# An antibody Fv against a PemK/MazF family toxin

The target was a PemK/MazF family toxin from a type II toxin-antitoxin system of a Chloroflexota bacterium.

Target sequence: MDFADSGGHVIRGPHPALVIQTDRLGRSSTVIVAPMTSAARAAGYAPPFLVSVAAGESGLPRDGWVKCDQPTTLPTSLLGPRVGRLSPAALERLDAALRFVFELD

Starting Fv: VH: EVQLVESGGGLVQPGGSLRLSCAASGFSIKYHIMHWVRQAPGQGLEWVAYIFPILDSTSYADSVKGRFTISADTSKNTAYLQMNSLRAEDTAVYYCARTGPGSRPGSSRRVFAYWGQGTLVTVSS VL: DIQMTQSPSSLSASVGDRVTITCRASQSIGSYLAWYQQKPGKAPKLLIYSASSLQSGVPSRFSGSRSGTDFTLTISSLQPEDFATYYCQQYYGLNLITTFGQGTKVEIK

Predicted complex (target, then binder):
């Protein structure tokens, strides 16, 4: 499996996920992902750990959110096919959300 | 250095509207969590709303939900509080505040390390 | 909603006294509690965050402690400049919704 840069690849599966791990770690039997959801967003609910992603960016059929409060390590063998990749603007938002969750500057 | 300057307060009748501004300098508001906190005369502090501009993440206290809108213009480095359907109980000094830095033991990222001077809003007939 | 019950609402003390102010949270908030000082006509000033971490520039006579859902601000030897109102703030969770206690006014006798 080839993750060409510092993450941002959308993986199709039973639940879609975003690879948030750098490919600079070399080949590994595991990968860190953040789950994605297309569930409707409640009015006025915009917590700082959800990153909105348009369908055109994600390669998924609907707009959705990356759940940055739920990073998960998976065996690499469990990854489904890659269906999309975040834009540079979406990666900037992802970075901000991850820094918020981990309380980093 | 970090500075926050509120403006736009004044006297308004019930049911009226005002827009408060918080002009920031010494940092970019795009990457920081900005808050409004108010204090009615002789009373305690009440959190009103936050915005995290890079994420367009916002939330409001129940007492203002549906009437107030927080926003930011990152090109002007300014946060705003649009206050509609004002009531007498909205009379207060309104402070803009920014959280402290992260990545320390006991991070101050969610506490108010920087405050403006406040702007007075009076809602009275 | 997390309520913060702050006590007492006011107190009078003399210079040199040990002063304690308490906040009780309506549920567990871990150590996600801050203390602020506010003097008349001024914005609040952060004193303590994470229940017991002293903010830079704050005198060491100020300290904070936690016992379960009870939090205490202590001024070990009250000085004339400590005449102010003190507030606690809970900031539990990642949603950034936060609440303050009602305040404790400290008056110099």
């Amino acid at each position: 499996m080839d993750f060409a840069d510092s993450g941002g690849h959308v993986i199709r599966g039973p639940h879609p996920a975003l690879v948030i791990q750098t490919d600079r770690l070399g080949r590994s039997s595991t990968v860190i992902v953040a789950p994605m959801t297309s569930a409707a967003r409640a009015a006025g609910y915009a917590p700082p750990f959800l990153v909105s992603v348009a369908a055109g960016e994600s390669g998924l059929p609907r707009d959705g959110w990356v759940k940055c409060d739920q990073p998960t390590t998976l065996p690499t063998s469990l990854l489904g096919p890659r269906v999309g990749r975040l834009s540079p603007a979406a990666l900037e938002r992802l970075d901000a959300a991850l820094r918020f969750v981990f309380e980093l500057d | 250095e970090v500075q926050l300057v509120e403006s736009g307060g004044g006297l308004v009748q019930p049911g009226g509207s005002l827009r408060l501004s918080c002009a920031a300098s010494g940092f970019s508001i795009k990457y920081h969590i900005m808050h409004w906190v108010r204090q009615a005369p002789g009373q305690g502090l009440e959190w009103v709303a936050y915005i995290f501009p890079i994420l367009d993440s916002t939330s409001y206290a129940d007492s203002v939900k549906g009437r107030f809108t927080i926003s930011a213009d990152t090109s002007k480095n300014t946060a705003y509080l649009q206050m509609n359907s004002l009531r007498a109980e909205d009379t207060a000094v309104y402070y803009c505040a920014r959280t402290g830095p992260g990545s320390r033991p006991g991070s101050s990222r969610r506490v108010f390390a920087y405050w403006g001077q406040g702007t007075l809003v009076t809602v009275s007939s | 909603d997390i309520q913060m019950t702050q006590s007492p609402s006011s107190l009078s003390a003399s210079v040199g006294d040990r002063v304690t102010i308490t906040c009780r949270a309506s549920q567990s908030i871990g150590s996600y509690l801050a203390w602020y000082q506010q003097k008349p006509g001024k914005a609040p000033k952060l004193l303590i965050y994470s229940a017991s971490s002293l903010q830079s520039g704050v005198p060491s006579r100020f300290s904070g402690s936690r016992s379960g859902t009870d939090f205490t601000l202590t001024i070990s030897s009250l000085q004339p400049e400590d005449f102010a109102t003190y507030y606690c703030q809970q900031y539990y969770g990642l949603n950034l919704i936060t609440t303050f206690g009602q305040g404790t006014k400290v008056e110099i006798k």

The site combined a loop running from Ala43 to Phe49, a helical surface bearing Glu92, Arg93, Ala96 and Phe100, and an acidic tail containing Glu103 and Asp105. Binder residues are prefixed H: (heavy) or L: (light) and numbered sequentially along each chain; target residues have no prefix.

All structures and binding effects described here were computed, and none was measured. Each variant was built on, and compared with, the best design so far, called the working design.

## 1. H:Ser57Leu

H:Ser57, in CDR-H2, hydrogen-bonded to the backbone of Ala46 and lay against Pro48. Leucine was predicted to be severely damaging. No reliable binding mode emerged, perhaps because a bulky, nonpolar side chain suited the exposed backbone poorly.

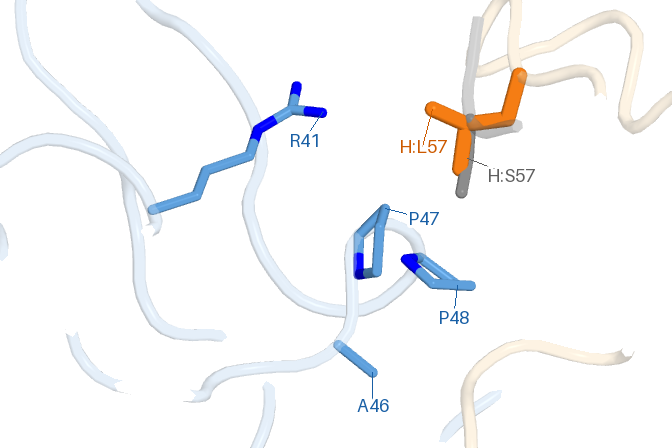
H:Ser57Leu near Arg41, Ala46, Pro47 and Pro48, with the old side chain gray, the new one orange and target residues blue. Dashes in these pictures mark polar contacts in a single prediction; a bond that most other predictions lack is treated as absent in the text.

## 2. H:Thr58Pro

H:Thr58 formed a main-chain hydrogen bond with Ala46. Predicted binding was stronger with proline, which entered the working design. That bond survived, and H:Ile33 and H:Tyr50 settled against Pro48. H:Phe52 shifted from Phe100 to Ala96, while H:Ser57 lost its hydrogen bond. Proline may have stiffened CDR-H2 in a favorable shape.

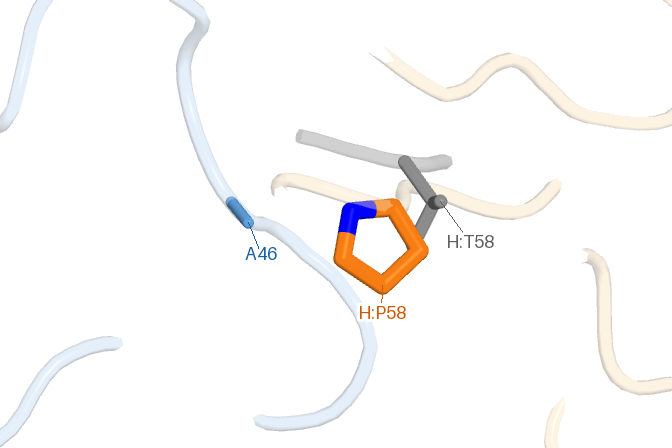
H:Thr58Pro beside Ala46.

## 3. L:Leu94Val

L:Leu94, in CDR-L3, rested on Phe49. Valine was predicted to be tolerated, but offered no gain and was not kept. It still reached Phe49, so a shorter hydrophobic group apparently sufficed in this setting.

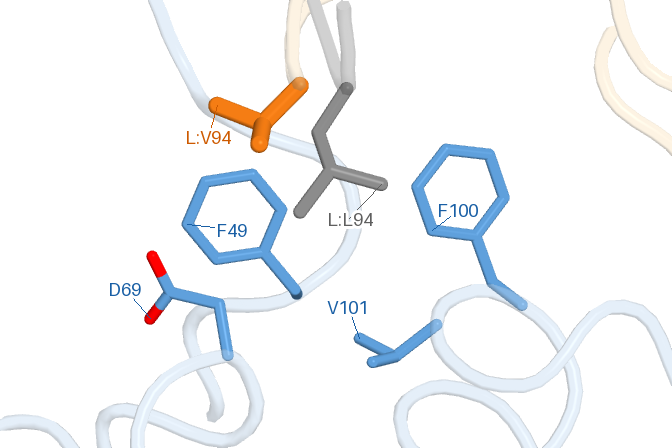
L:Leu94Val with Phe49, Asp69, Phe100 and Val101.

## 4. H:Arg109Tyr

H:Arg109, in CDR-H3, lay against Glu103, hydrogen-bonded to the Leu104 backbone and formed a salt bridge with Asp105. Tyrosine left predicted binding about the same, and arginine stayed. The tyrosine preserved the Glu103 and Leu104 contacts and added packing on Phe100, which may have offset the lost salt bridge.

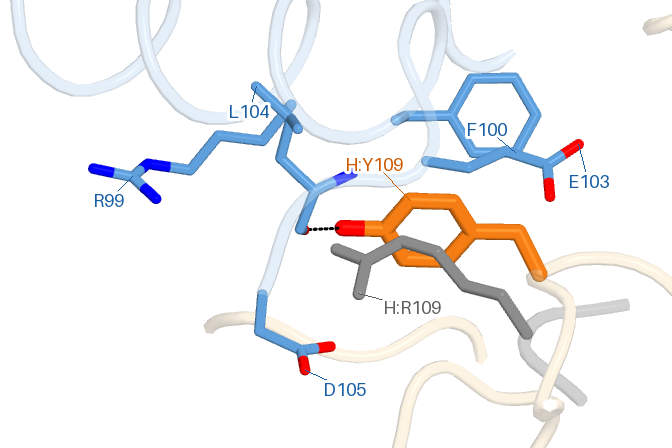
H:Arg109Tyr with Arg99, Phe100, Glu103, Leu104 and Asp105.

## 5. H:Arg104Lys

H:Arg104, also in CDR-H3, only grazed Phe102 and Glu103. The change was predicted to be neutral and was set aside. Lysine merely brushed Glu103, suggesting that neither basic side chain contributed much.

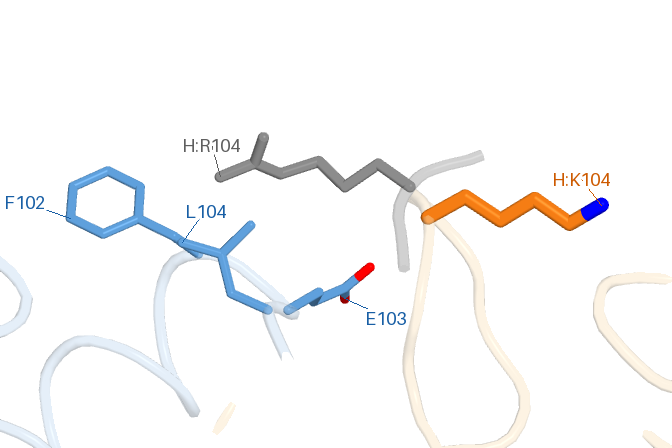
H:Arg104Lys near Phe102, Glu103 and Leu104.

## 6. H:Phe52Leu/H:Arg109Asn

H:Phe52, in CDR-H2, packed against Pro48 and Ala96, while H:Arg109 engaged Glu103, Leu104 and Asp105. Predicted binding was far weaker, and the Fv could not be placed with confidence. An aromatic ring and a positive charge had gone together, so this variant could not apportion the loss.

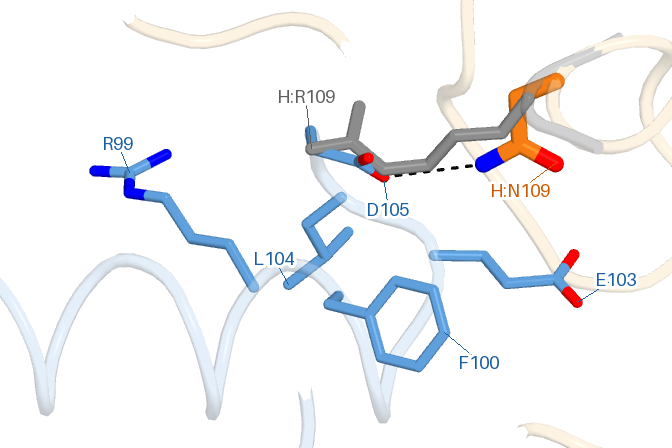
H:Arg109Asn with Arg99, Phe100, Glu103, Leu104 and Asp105.

## 7. H:Ser59Ile

H:Ser59 touched Tyr45 and hydrogen-bonded to the Ala46 backbone. Isoleucine was predicted to be highly damaging. The modelled complex became uncertain, plausibly because a branched hydrocarbon could not replace the hydroxyl and crowded the target loop.

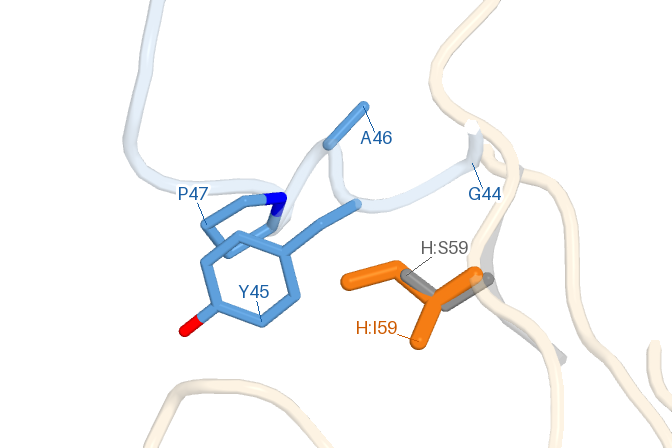
H:Ser59Ile beside Gly44, Tyr45, Ala46 and Pro47.

## 8. H:Ser57Asn/L:Gly30Ser

H:Ser57 now simply lay against Ala46, and L:Gly30, in CDR-L1, had no lasting target contact. The pair was predicted to be advantageous, and both changes were carried forward. H:Asn57 kept the Ala46 contact and added hydrogen bonds to the backbone of Pro47 and Leu50, whereas L:Ser30 stayed out of contact. The amide offered the likelier explanation, although neither change was tested alone.

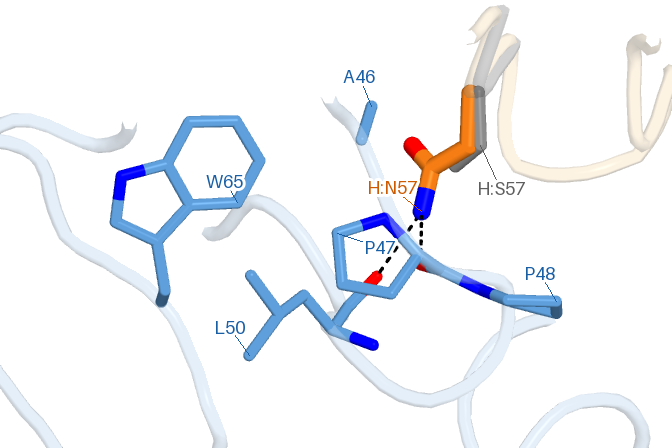
H:Ser57Asn with Ala46, Pro47, Pro48, Leu50 and Trp65.

## 9. L:Leu94Val

L:Leu94 still rested on Phe49 when this change was tried in the updated working design. This time predicted binding was weaker, and leucine remained. Valine only skimmed Pro47, Pro48 and Phe49. H:Leu55 moved from Pro48 to Phe49, and the H:Pro58 bond to Ala46 disappeared. Tolerance of the shorter side chain evidently depended on the rest of the Fv.

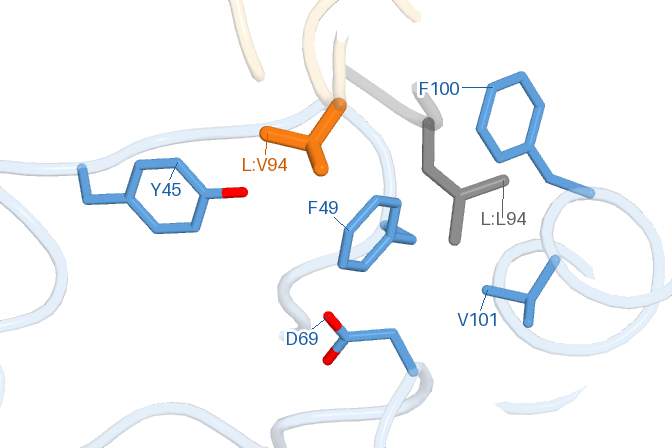
L:Leu94Val with Tyr45, Phe49, Asp69, Phe100 and Val101.

## 10. H:Leu55Asp/H:Gly102Tyr

H:Leu55 packed against Pro48 and Arg93, while H:Gly102 made glancing contact with Glu103 and Asp105. Together the changes were predicted to be very damaging, leaving no dependable pose. A charge beside Pro48 or added bulk in CDR-H3 could each have been responsible.

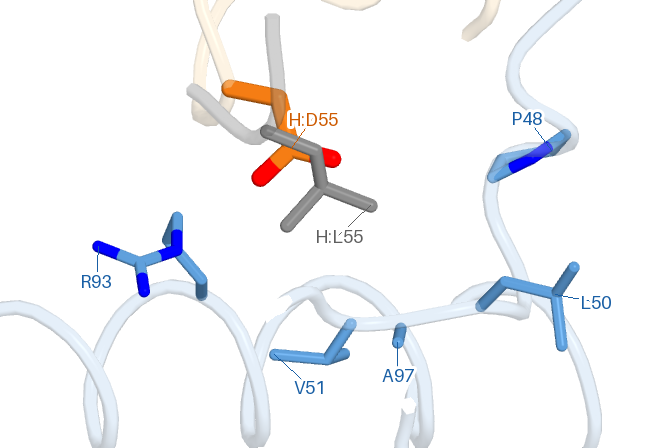
H:Leu55Asp with Pro48, Leu50, Val51, Arg93 and Ala97.

## 11. H:His32Lys

H:His32, in CDR-H1, had no persistent contact with the target. Lysine gave stronger predicted binding and was adopted. It made no steady contact either, but H:Arg109 gained a hydrogen bond to the Glu103 backbone and L:Leu94 reached Val101. The benefit seemed indirect, possibly involving attraction to the acidic tail.

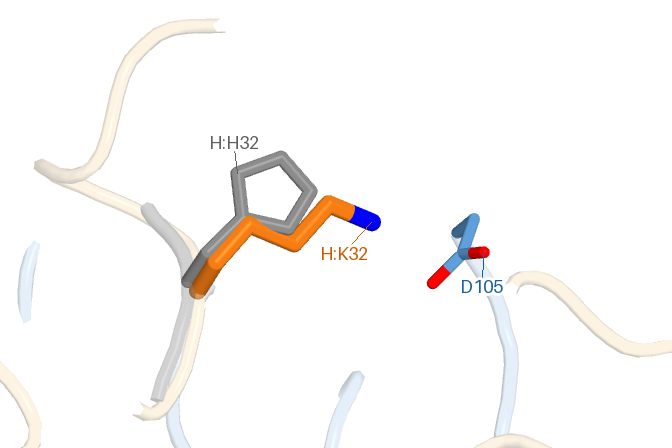
H:His32Lys and Asp105.

## 12. H:Arg104Pro

H:Arg104 lightly brushed Phe102, Glu103 and Leu104. Proline was predicted to be advantageous and joined the working design. It had no stable target contact, and H:Ser59 lost its packing on Tyr45, so the contacts did not explain the gain. A less flexible CDR-H3 was one possibility.

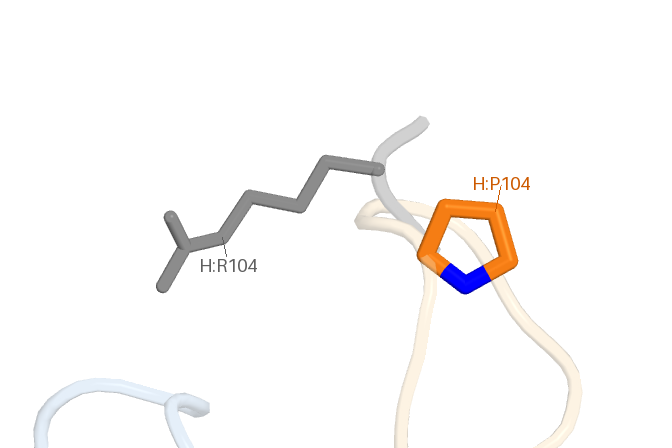
H:Arg104Pro, with the old binder laid onto the new pose and no target residue close enough to be drawn.

## 13. H:Phe52Leu/L:Leu94Ile

H:Phe52 lay against Pro48 and Ala96, and L:Leu94 against Phe49 and Phe100. Predicted binding became much weaker, with no trustworthy arrangement of the complex. Both positions remained hydrophobic, which suggested that shape mattered at one or both.

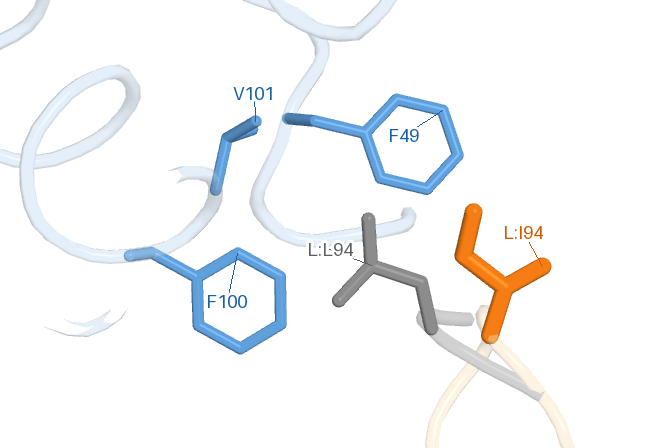
L:Leu94Ile with Phe49, Phe100 and Val101.

## 14. H:Arg110Pro

H:Arg110 packed on Phe100, hydrogen-bonded to its backbone and formed a salt bridge with Asp105. Proline was predicted to be severely damaging. It held no steady contact, and neighboring H:Arg109 lost its grip on Glu103 and Asp105. New contacts, including H:Ser108 on Phe100, did not compensate. Proline probably both removed an anchor and distorted the loop.

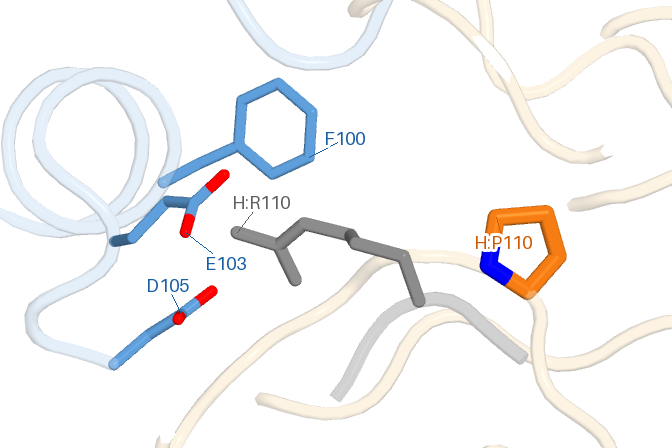
H:Arg110Pro with Phe100, Glu103 and Asp105.

## 15. H:Phe52Leu

The contacts of H:Phe52 with Pro48 and Ala96 were now probed alone. Predicted binding was far weaker. Leucine scarcely reached Pro48, and H:Ile33 also lost contact with that residue. The broad ring appeared necessary to fill the space between target loop and helix, and its loss could have sufficed to explain variants 6 and 13.

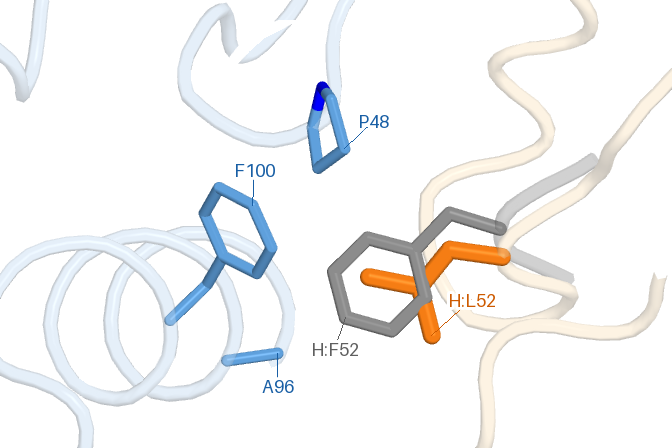
H:Phe52Leu with Pro48, Ala96 and Phe100.

## 16. H:Lys30Tyr

H:Lys30, in CDR-H1, formed a salt bridge with Glu92. The change was predicted to be damaging. Tyrosine hardly touched Glu92, and H:Tyr31 lost its hydrogen bond there. H:Arg110 also gave up its Phe100 packing and switched its salt bridge from Asp105 to Glu103. The positive charge had probably secured this edge of the interface.

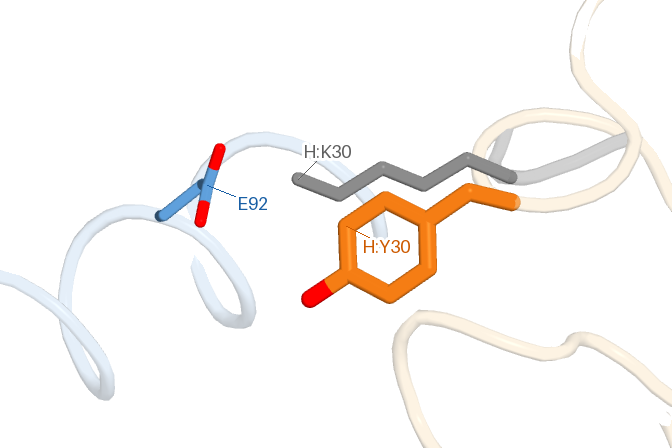
H:Lys30Tyr beside Glu92.

## 17. H:Asn57His

H:Asn57 lay against Ala46 and hydrogen-bonded to the backbone of Pro47 and Leu50. With histidine, predicted binding was much weaker. The ring packed against Ala46, Ser52 and Trp65 but made neither hydrogen bond. Taken with the leucine result, this suggested a need for a compact polar side chain.

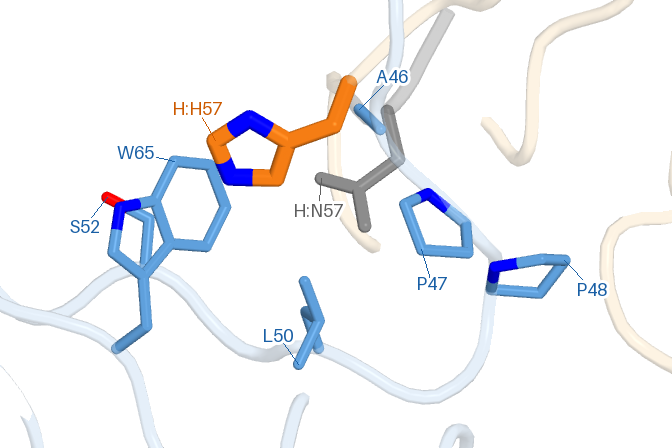
H:Asn57His with Ala46, Pro47, Pro48, Leu50, Ser52 and Trp65.

## The final design

Variant 12 was the best overall, carrying H:His32Lys/H:Ser57Asn/H:Thr58Pro/H:Arg104Pro/L:Gly30Ser. Its predicted binding was far stronger than that of the starting Fv, and its interface was modelled with confidence.

Final Fv: VH: EVQLVESGGGLVQPGGSLRLSCAASGFSIKYKIMHWVRQAPGQGLEWVAYIFPILDNPSYADSVKGRFTISADTSKNTAYLQMNSLRAEDTAVYYCARTGPGSPPGSSRRVFAYWGQGTLVTVSS VL: DIQMTQSPSSLSASVGDRVTITCRASQSISSYLAWYQQKPGKAPKLLIYSASSLQSGVPSRFSGSRSGTDFTLTISSLQPEDFATYYCQQYYGLNLITTFGQGTKVEIK

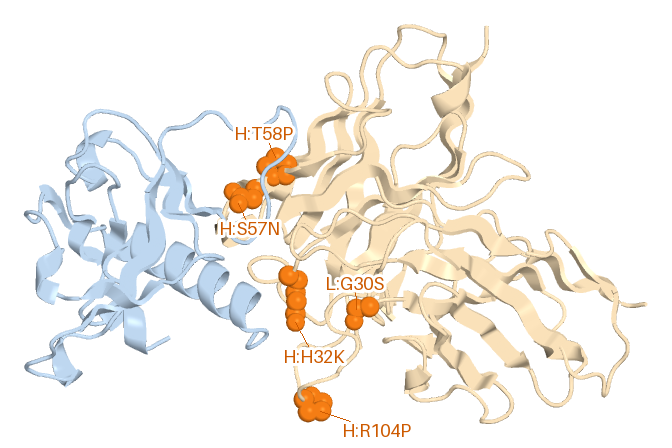
The final complex, with the target pale blue, the binder pale orange and side chains that differ from the start as orange spheres.

## What the target wants from a binder

The predictions favored a closely fitted hydrophobic center around Pro48, Phe49, Ala96 and Phe100. This called for the aromatic ring of H:Phe52 and preferably leucine at L:94, with H:Ile33, H:Tyr50, H:Leu55 and L:Leu96 packing alongside.

Along the target backbone from Gly44 to Leu50, they favored compact hydrogen-bonding residues, H:Asn57 and H:Ser59, on either side of H:Pro58. At the acidic edges they favored positive charge: H:Lys30 for Glu92, and H:Arg110 and H:Arg109 for the tail, although tyrosine was tolerated at H:109. H:Lys32 and H:Pro104 helped without steady target contact.

The changes to avoid, by the same predictions, were bulkier side chains at H:57 or H:59, shrinking H:Phe52, removing the charge at H:30 and placing proline at H:110.